# Fitting a minibinder to a MarR-family regulator

How do you grip a surface where oily side chains lie among charged ones? Burying the first is favorable, while stripping water from the second is costly. Our 63-residue minibinder meets this problem on a MarR-family transcriptional regulator from Enterococcaceae. Every structure here is modelled, and every verdict on binding is a prediction drawn from it, not a measurement.

Target: MADEQKDLGYEIRELAILFGRRIKKEACKRKIKKLMGPQAMVLNFIYYNPEKIIYQKDIEKELSIRKSTASQLLDRMEANGYVHRIVSNKDKRLKQIILTKKALEQKQAINEMTKQIEKELMKDLSAEEVDAFLKTVNKIKNNLN

Starting binder: SEKGLTDDEVKQKFYQYDDAEDQAKFLTRVFAARNPGASKKQIADFYELAEALTILFDYAYAQ

This is the structural model for those sequences.
Amino acid sequence: MADEQKDLGYEIRELAILFGRRIKKEACKRKIKKLMGPQAMVLNFIYYNPEKIIYQKDIEKELSIRKSTASQLLDRMEANGYVHRIVSNKDKRLKQIILTKKALEQKQAINEMTKQIEKELMKDLSAEEVDAFLKTVNKIKNNLN
Amino acid sequence: SEKGLTDDEVKQKFYQYDDAEDQAKFLTRVFAARNPGASKKQIADFYELAEALTILFDYAYAQ
């Protein structure tokens, strides 16, 4: 019991660990744990840019990874049925990356987990408590800049 | 195999693992390889934090 009750750094570390444990638990329970890493990053990038034609080079830039790394990631996503690589109408030398129906279903499962976790974080918290917490967090963030 | 990896190679290999636990296990192997004098406790402490941080990293991008 060595820590002072006002050790903010300790509490931040503890929250991060507890939050990570809950995310892991929910992802395992919902059988989406393997969809929370790099494949989810690519899925989200395409999902949130519906008006943009996405090529492998865009993924390389978004994740800041090498061409071979992006190619291997996309190979795994295609093997898992999350993307199709099709010849682009704009540039026949390039393959456009598009999401499958299966990927969209997995995105919805992730969104449902996120909503549940947010609900659990806010359990027994008033709107005033949440607002005060967010204001305090912003002040701490500014002190760390 | 993790011995002698550059930081860039570590980054590229990090993206070869599809979940936070495997990512954290990989990073812990790199840590152990770069710090041969690290105790079992230091390695375990590193893994605990690495797992939490990779889960949060992946979670932020899954939104």

Substitutions are made in the current lead, initially the starting binder, and carry forward only when a design improves on it.

## 1. Asp18→Lys, Glu48→Gln, Glu51→Gly

Is binding enhanced by these substitutions? No, predicted binding is diminished. Salt bridges disappear between Asp18 and target Arg76, Glu48 and target Arg13 and Arg21, and Glu51 and target Lys24. This basic surface probably favors acidic partners, though we cannot apportion the loss.

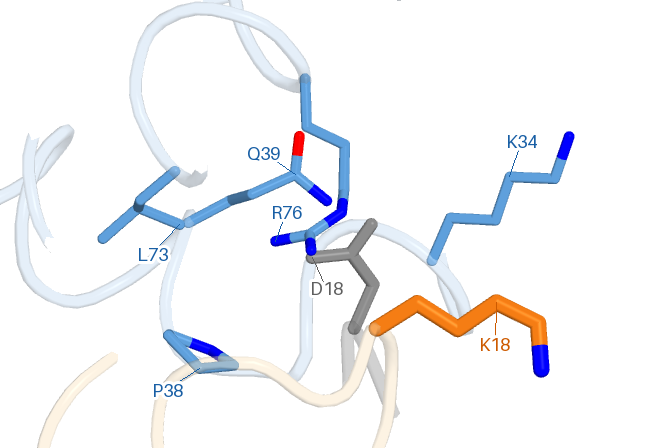
Asp18→Lys near target Lys34, Gln39 and Arg76, with the old side chain gray, the new one orange and target residues blue. Only one of the repeated predictions is pictured each time, with dashes for its possible hydrogen bonds; the text follows the consensus of the predictions, so the two can differ.

## 2. Asp58→Tyr, Ala62→Trp

Is this pair affinity-enhancing, affinity-reducing or neutral? Affinity-enhancing, by prediction. On the binder's third helix, Tyr58 keeps the aspartate's contacts with target Met36 and Gly37 and adds Pro38 and Met41. Trp62 hydrogen-bonds to the target's Leu35 backbone and reaches Ala40 and Ile110. The rings plausibly cover nonpolar surface that small residues left open. This becomes the current lead.

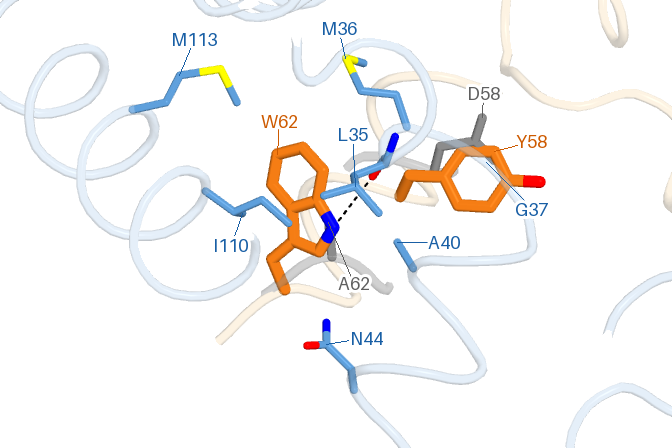
Asp58→Tyr and Ala62→Trp with target Leu35, Met36, Gly37 and Ile110.

## 3. Tyr15→Met, Tyr61→Val

Will replacing these tyrosines let the binder engage more strongly? Yes, more strongly in the model. Met15, on the first helix, retains target Pro38, Leu63 and Ile65 but leaves Met41. Val61 trades a hydrogen bond to target Glu62 for contact with Ala40. These contacts do not clearly explain the gain, but both substitutions join the current lead.

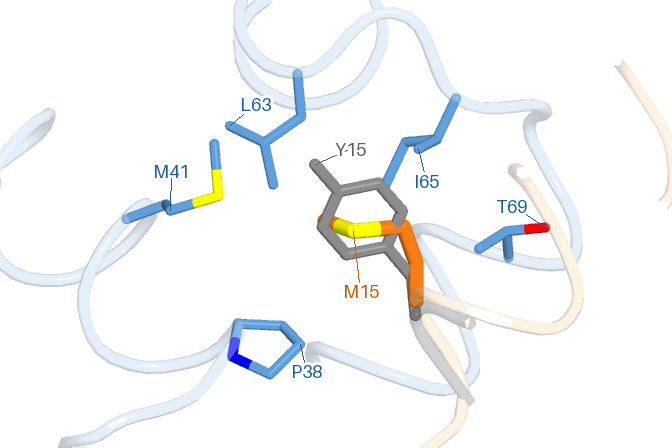
Tyr15→Met among target Pro38, Met41, Leu63 and Ile65.

## 4. Tyr17→Ser, Glu21→Ala

Does this pair weaken binding? No, predicted binding looks unaffected. Loop residue Tyr17 only grazes the target, and serine there makes a backbone hydrogen bond to target Arg76. Ala21 forfeits salt bridges to target Lys24 and Lys33, so these are either dispensable or compensated.

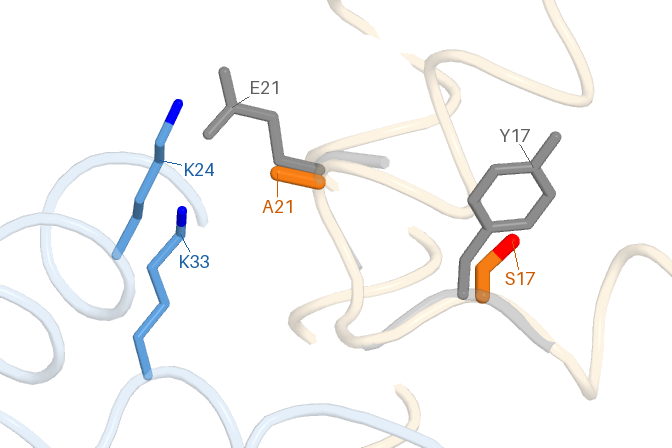
Glu21→Ala and Tyr17→Ser with target Lys24 and Lys33.

## 5. Glu48→Asp, Gln63→Lys

What do these substitutions do to affinity? They leave computed affinity about unchanged. The shorter Asp48 keeps the salt bridge to target Arg21 while losing Arg13 and Ile17, so retaining the charge may suffice. The binder's terminal residue 63 hardly meets the target either way.

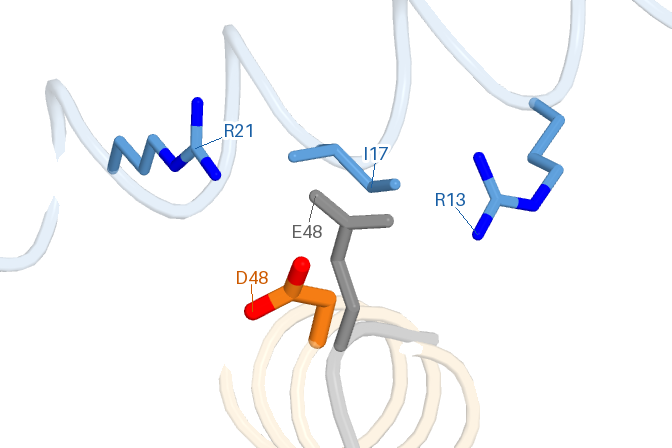
Glu48→Asp beside target Arg13, Ile17 and Arg21.

## 6. Gln12→Leu, Asp19→Val, Trp62→Phe

Is binding enhanced in this design? No, it is predicted to be essentially unaltered. Leu12 gives up hydrogen bonds to target Arg66 and Thr69, and Val19 the salt bridge to target Lys33. Phe62 loses the bond to target Leu35 but preserves most of tryptophan's packing, suggesting that the ring matters more.

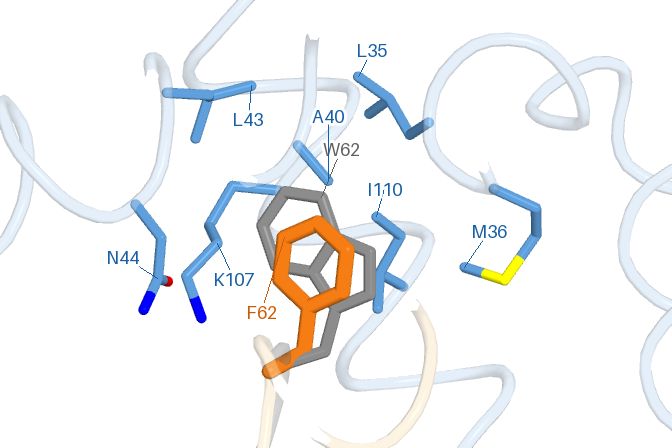
Trp62→Phe among target Leu35, Ala40, Leu43 and Ile110.

## 7. Ala52→Val, Tyr59→Phe

How would you categorise this pair? Affinity-neutral, as modelled. Valine rests against target Ile17 as alanine does, and Phe59 keeps target Phe19, Ile23 and Thr114. The tyrosine hydroxyl appears unnecessary.

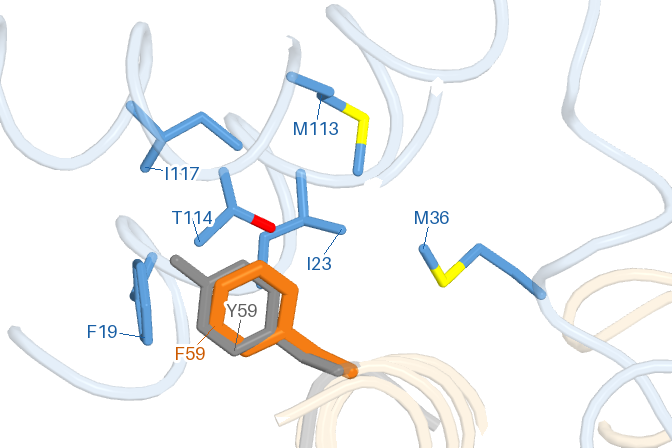
Tyr59→Phe with target Phe19, Ile23 and Thr114.

## 8. Glu21→Gln, Ala52→Trp, Tyr58→Leu

Will this design engage the target more strongly? No, far less strongly, by prediction. Leu58 retains only target Gly37 from tyrosine's broad footprint, and Gln21 cannot form salt bridges. Trp52 adds target Ala16, while binder Glu48 loses target Arg13. Since removing Glu21 is tolerated in design 4, the missing ring or crowding at 52 seems the likelier cause.

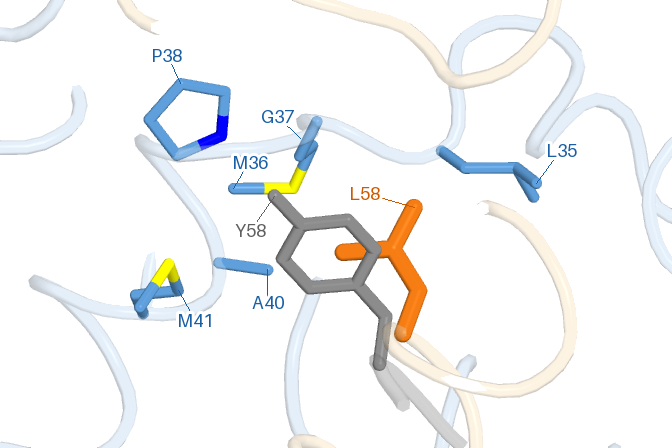
Tyr58→Leu beside target Met36, Gly37, Pro38 and Met41.

## 9. Lys3→Asp, Thr54→Ile, Ile55→Trp

Does this combination weaken binding? No, it strengthens predicted binding. Trp55 keeps isoleucine's contacts with target Gly20, Ile23 and Lys24 and extends to Ala27, Lys33 and Met36. Binder positions 3 and 54 make no lasting contact before or after, so the broad indole is the probable contributor, though untested alone. All three enter the current lead.

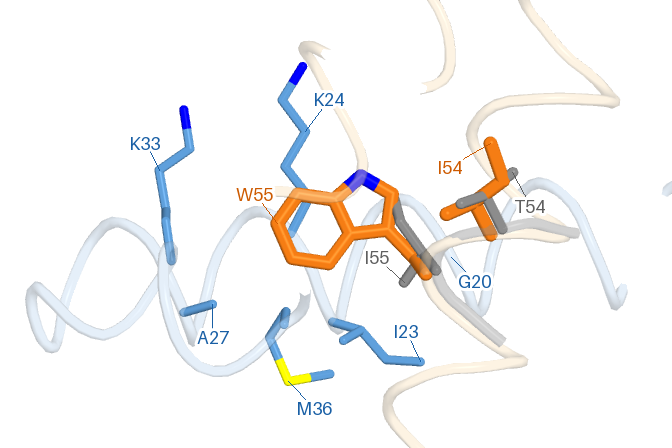
Ile55→Trp and Thr54→Ile with target Gly20, Ile23, Ala27 and Met36.

## 10. Ala20→Lys, Leu49→Gln

What does this pair do to affinity? It lowers computed affinity. Ala20, on the second helix, shares a backbone-to-backbone hydrogen bond with target Met36. Lysine instead bonds through its side chain to the target's Lys33 and Met36 backbones. Gln49, replacing a barely engaged leucine, bonds to target Arg13, which loses binder Glu48. The new bonds may displace better ones.

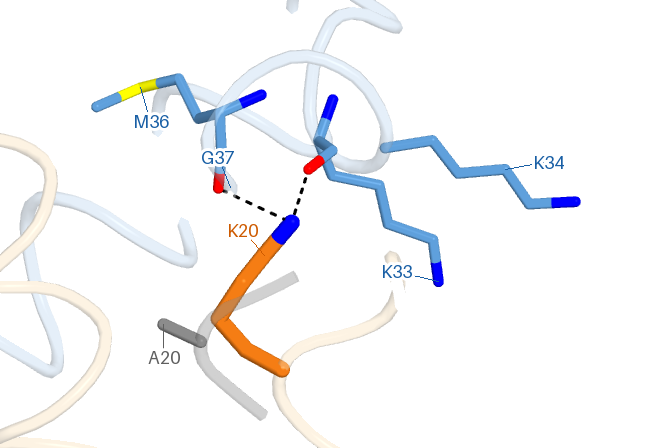
Ala20→Lys near target Lys33, Lys34 and Met36.

## 11. Asp18→Leu, Ala52→Val

Is binding enhanced here? No, it is diminished in the model. Leu18 touches target Arg76 but cannot replace aspartate's salt bridge. Val52 still meets target Ile17 and is tolerated in design 7, which points toward the lost loop charge.

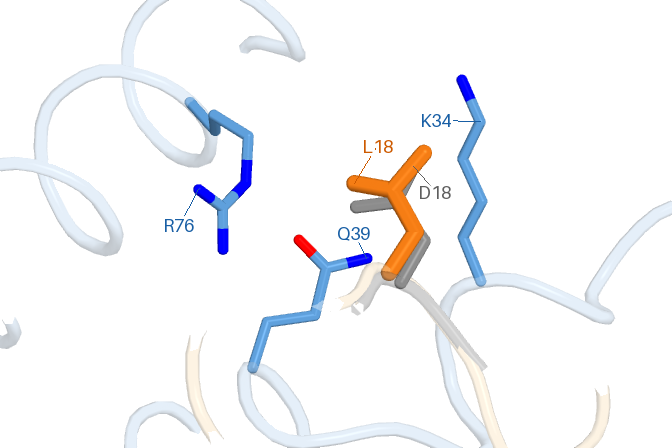
Asp18→Leu with target Lys34, Gln39 and Arg76.

## 12. Asp19→Phe, Leu56→Asp

Is this pair enhancing, reducing or neutral? Affinity-reducing, by prediction. Asp56 exchanges leucine's packing against target Ala16, Phe19 and Ile23 for a hydrogen bond to the Gly20 backbone, probably poor payment for burying a charge. Phe19 on the binder also gives up the salt bridge to target Lys33.

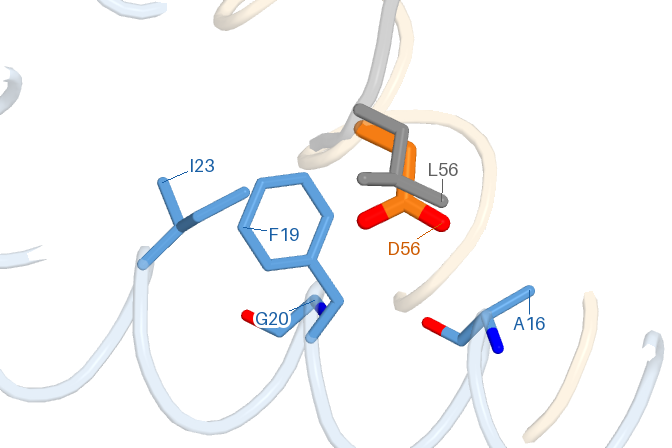
Leu56→Asp among target Ala16, Phe19, Gly20 and Ile23.

## 13. Ala20→Trp, Gln23→Leu

Will these substitutions tighten the binder's hold? No, the modelled hold is far weaker. Trp20 leans on target Lys24 and loses the backbone bond to Met36, while Leu23 abandons glutamine's contact with target Pro38. Bulk may keep the second helix from approaching closely.

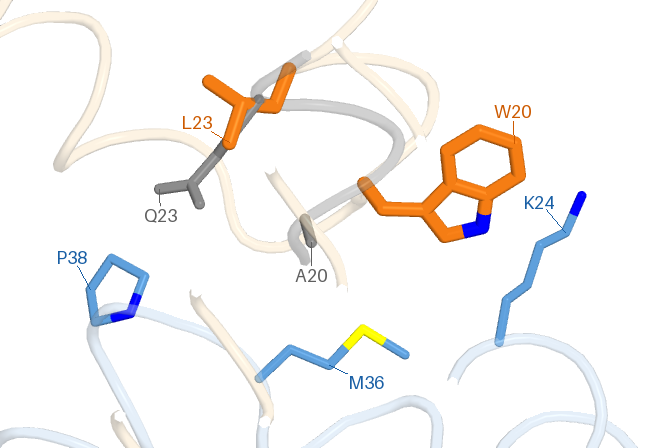
Ala20→Trp and Gln23→Leu with target Lys24, Met36 and Pro38.

## 14. Ala20→Phe, Glu51→Asp, Leu56→Phe

Does this design weaken binding? Yes, greatly, according to the prediction. Phe20 lies against target Met36 and Gly37 without alanine's backbone bond. Asp51 keeps the salt bridge to target Lys24 but not the packing, and Phe56 loses target Ile23. Several imperfect fits may add up.

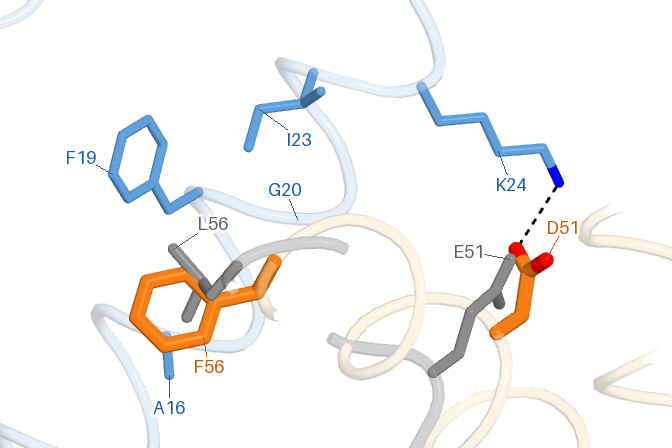
Leu56→Phe and Glu51→Asp with target Ala16, Phe19, Ile23 and Lys24.

## 15. Met15→Ile, Tyr17→Ile, Tyr59→Met

What happens to affinity here? It is predicted to fall. Ile15 swaps target Leu63 for Thr69, binder position 17 remains peripheral, and Met59 keeps tyrosine's partners while adding target Ile117. The contacts offer no clear explanation, though branching at 15 or losing the ring at 59 might matter.

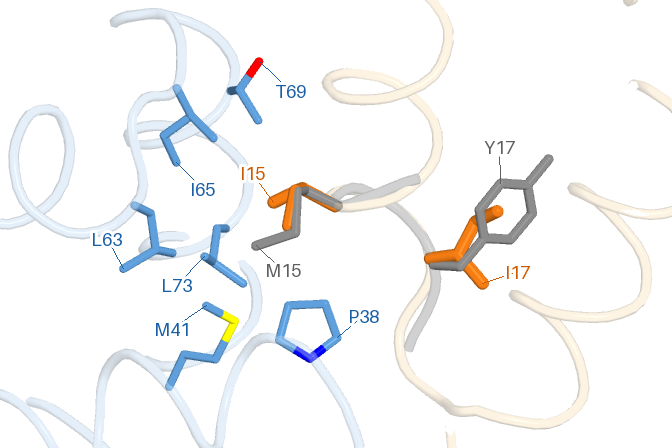
Met15→Ile and Tyr17→Ile near target Pro38, Leu63, Ile65 and Thr69.

## 16. Glu21→Asp, Gln23→Asp, Tyr58→Ala

Is binding enhanced by these shorter side chains? No, predicted binding is greatly diminished. Ala58 retains only target Met36, Asp21 misses the salt bridges to target Lys24 and Lys33, and Asp23 loses target Pro38. As in design 8, removing the ring at 58 accompanies a large loss, though it never changes alone.

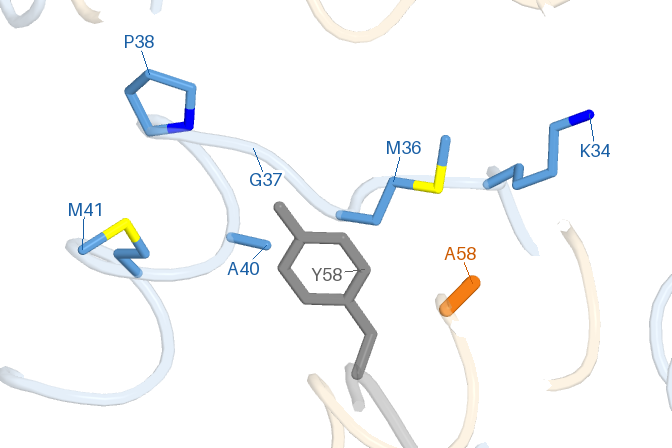
Tyr58→Ala beside target Met36, Gly37, Pro38 and Met41.

## 17. Gln23→Glu, Glu51→Gly

Which category fits this pair? Strongly affinity-reducing, as computed. Glu23 only brushes target Pro38, where glutamine sits snugly, and Gly51 loses both packing and charge pairing with target Lys24. Glycine may also destabilise the third helix.

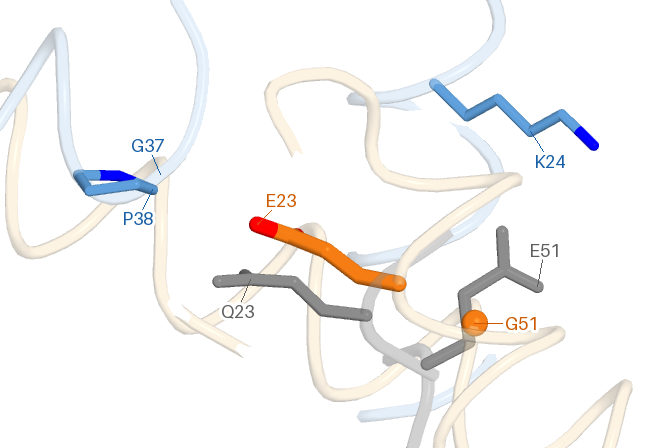
Gln23→Glu and Glu51→Gly with target Lys24, Gly37 and Pro38.

## 18. Glu21→Lys, Glu51→Arg

Will reversing these charges let the binder engage more strongly? No, far less strongly in the model. Salt bridges to target Lys24 and Lys33 vanish. Lys21 finds no stable partner, and Arg51 sits near the target's positive Arg21 and Lys24, so repulsion probably compounds the loss.

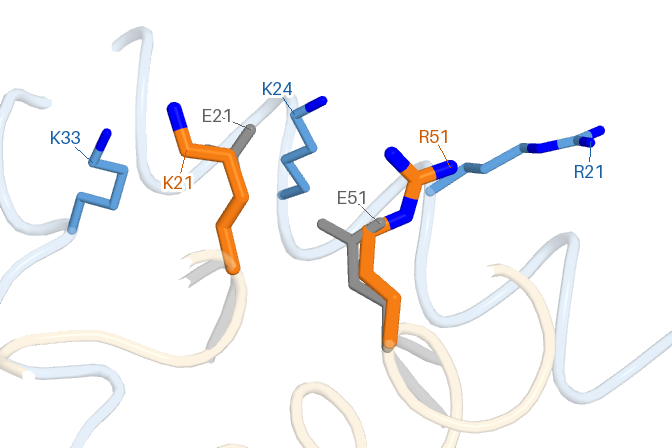
Glu51→Arg and Glu21→Lys with target Arg21, Lys24 and Lys33.

## 19. Ala20→Phe, Glu51→Asp

Does this pair weaken binding? Yes, it is predicted to. The backbone bond to target Met36 again disappears, and Asp51 keeps only its salt bridge to target Lys24. The loss is milder than in design 14, which differs only by Leu56→Phe, so that substitution appears to carry its own cost.

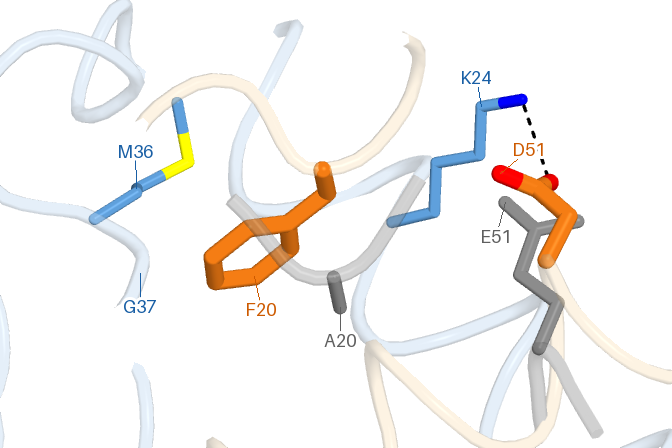
Ala20→Phe and Glu51→Asp with target Lys24, Met36 and Gly37.

## What does this target want?

Design 9 is the best overall, with far better predicted binding than the start. It carries Lys3→Asp, Tyr15→Met, Thr54→Ile, Ile55→Trp, Asp58→Tyr, Tyr61→Val and Ala62→Trp.

Final binder: SEDGLTDDEVKQKFMQYDDAEDQAKFLTRVFAARNPGASKKQIADFYELAEALIWLFYYAVWQ

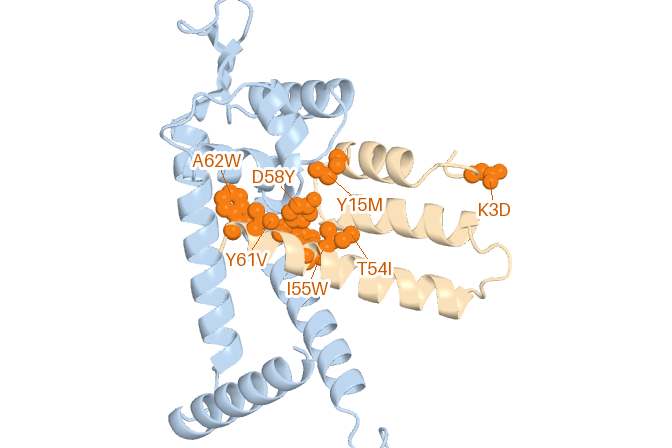
The final complex, with the target pale blue, the binder pale orange and side chains that differ from the start as orange spheres.

The predictions favor an aromatic face on the binder's third helix: Trp55 over target Gly20 and Ile23, Tyr58 across target Met36 to Met41, and tryptophan or phenylalanine at 62. Binder Leu56, a ring at 59, Val61 and Met15 complete the nonpolar contact.

Around that face, they favor acids opposite the target's bases, especially Asp18 at target Arg76 and Glu51 at target Lys24, with either acid at binder position 48. On the second helix they prefer a small Ala20, whose backbone can reach target Met36, and Gln23 against target Pro38.

They disfavor bulk at binder position 20, aspartate or phenylalanine at 56, loss of the ring at 58, and glycine or positive charge in place of the interface acids. Because substitutions come in groups, most of these single-position preferences remain inferences.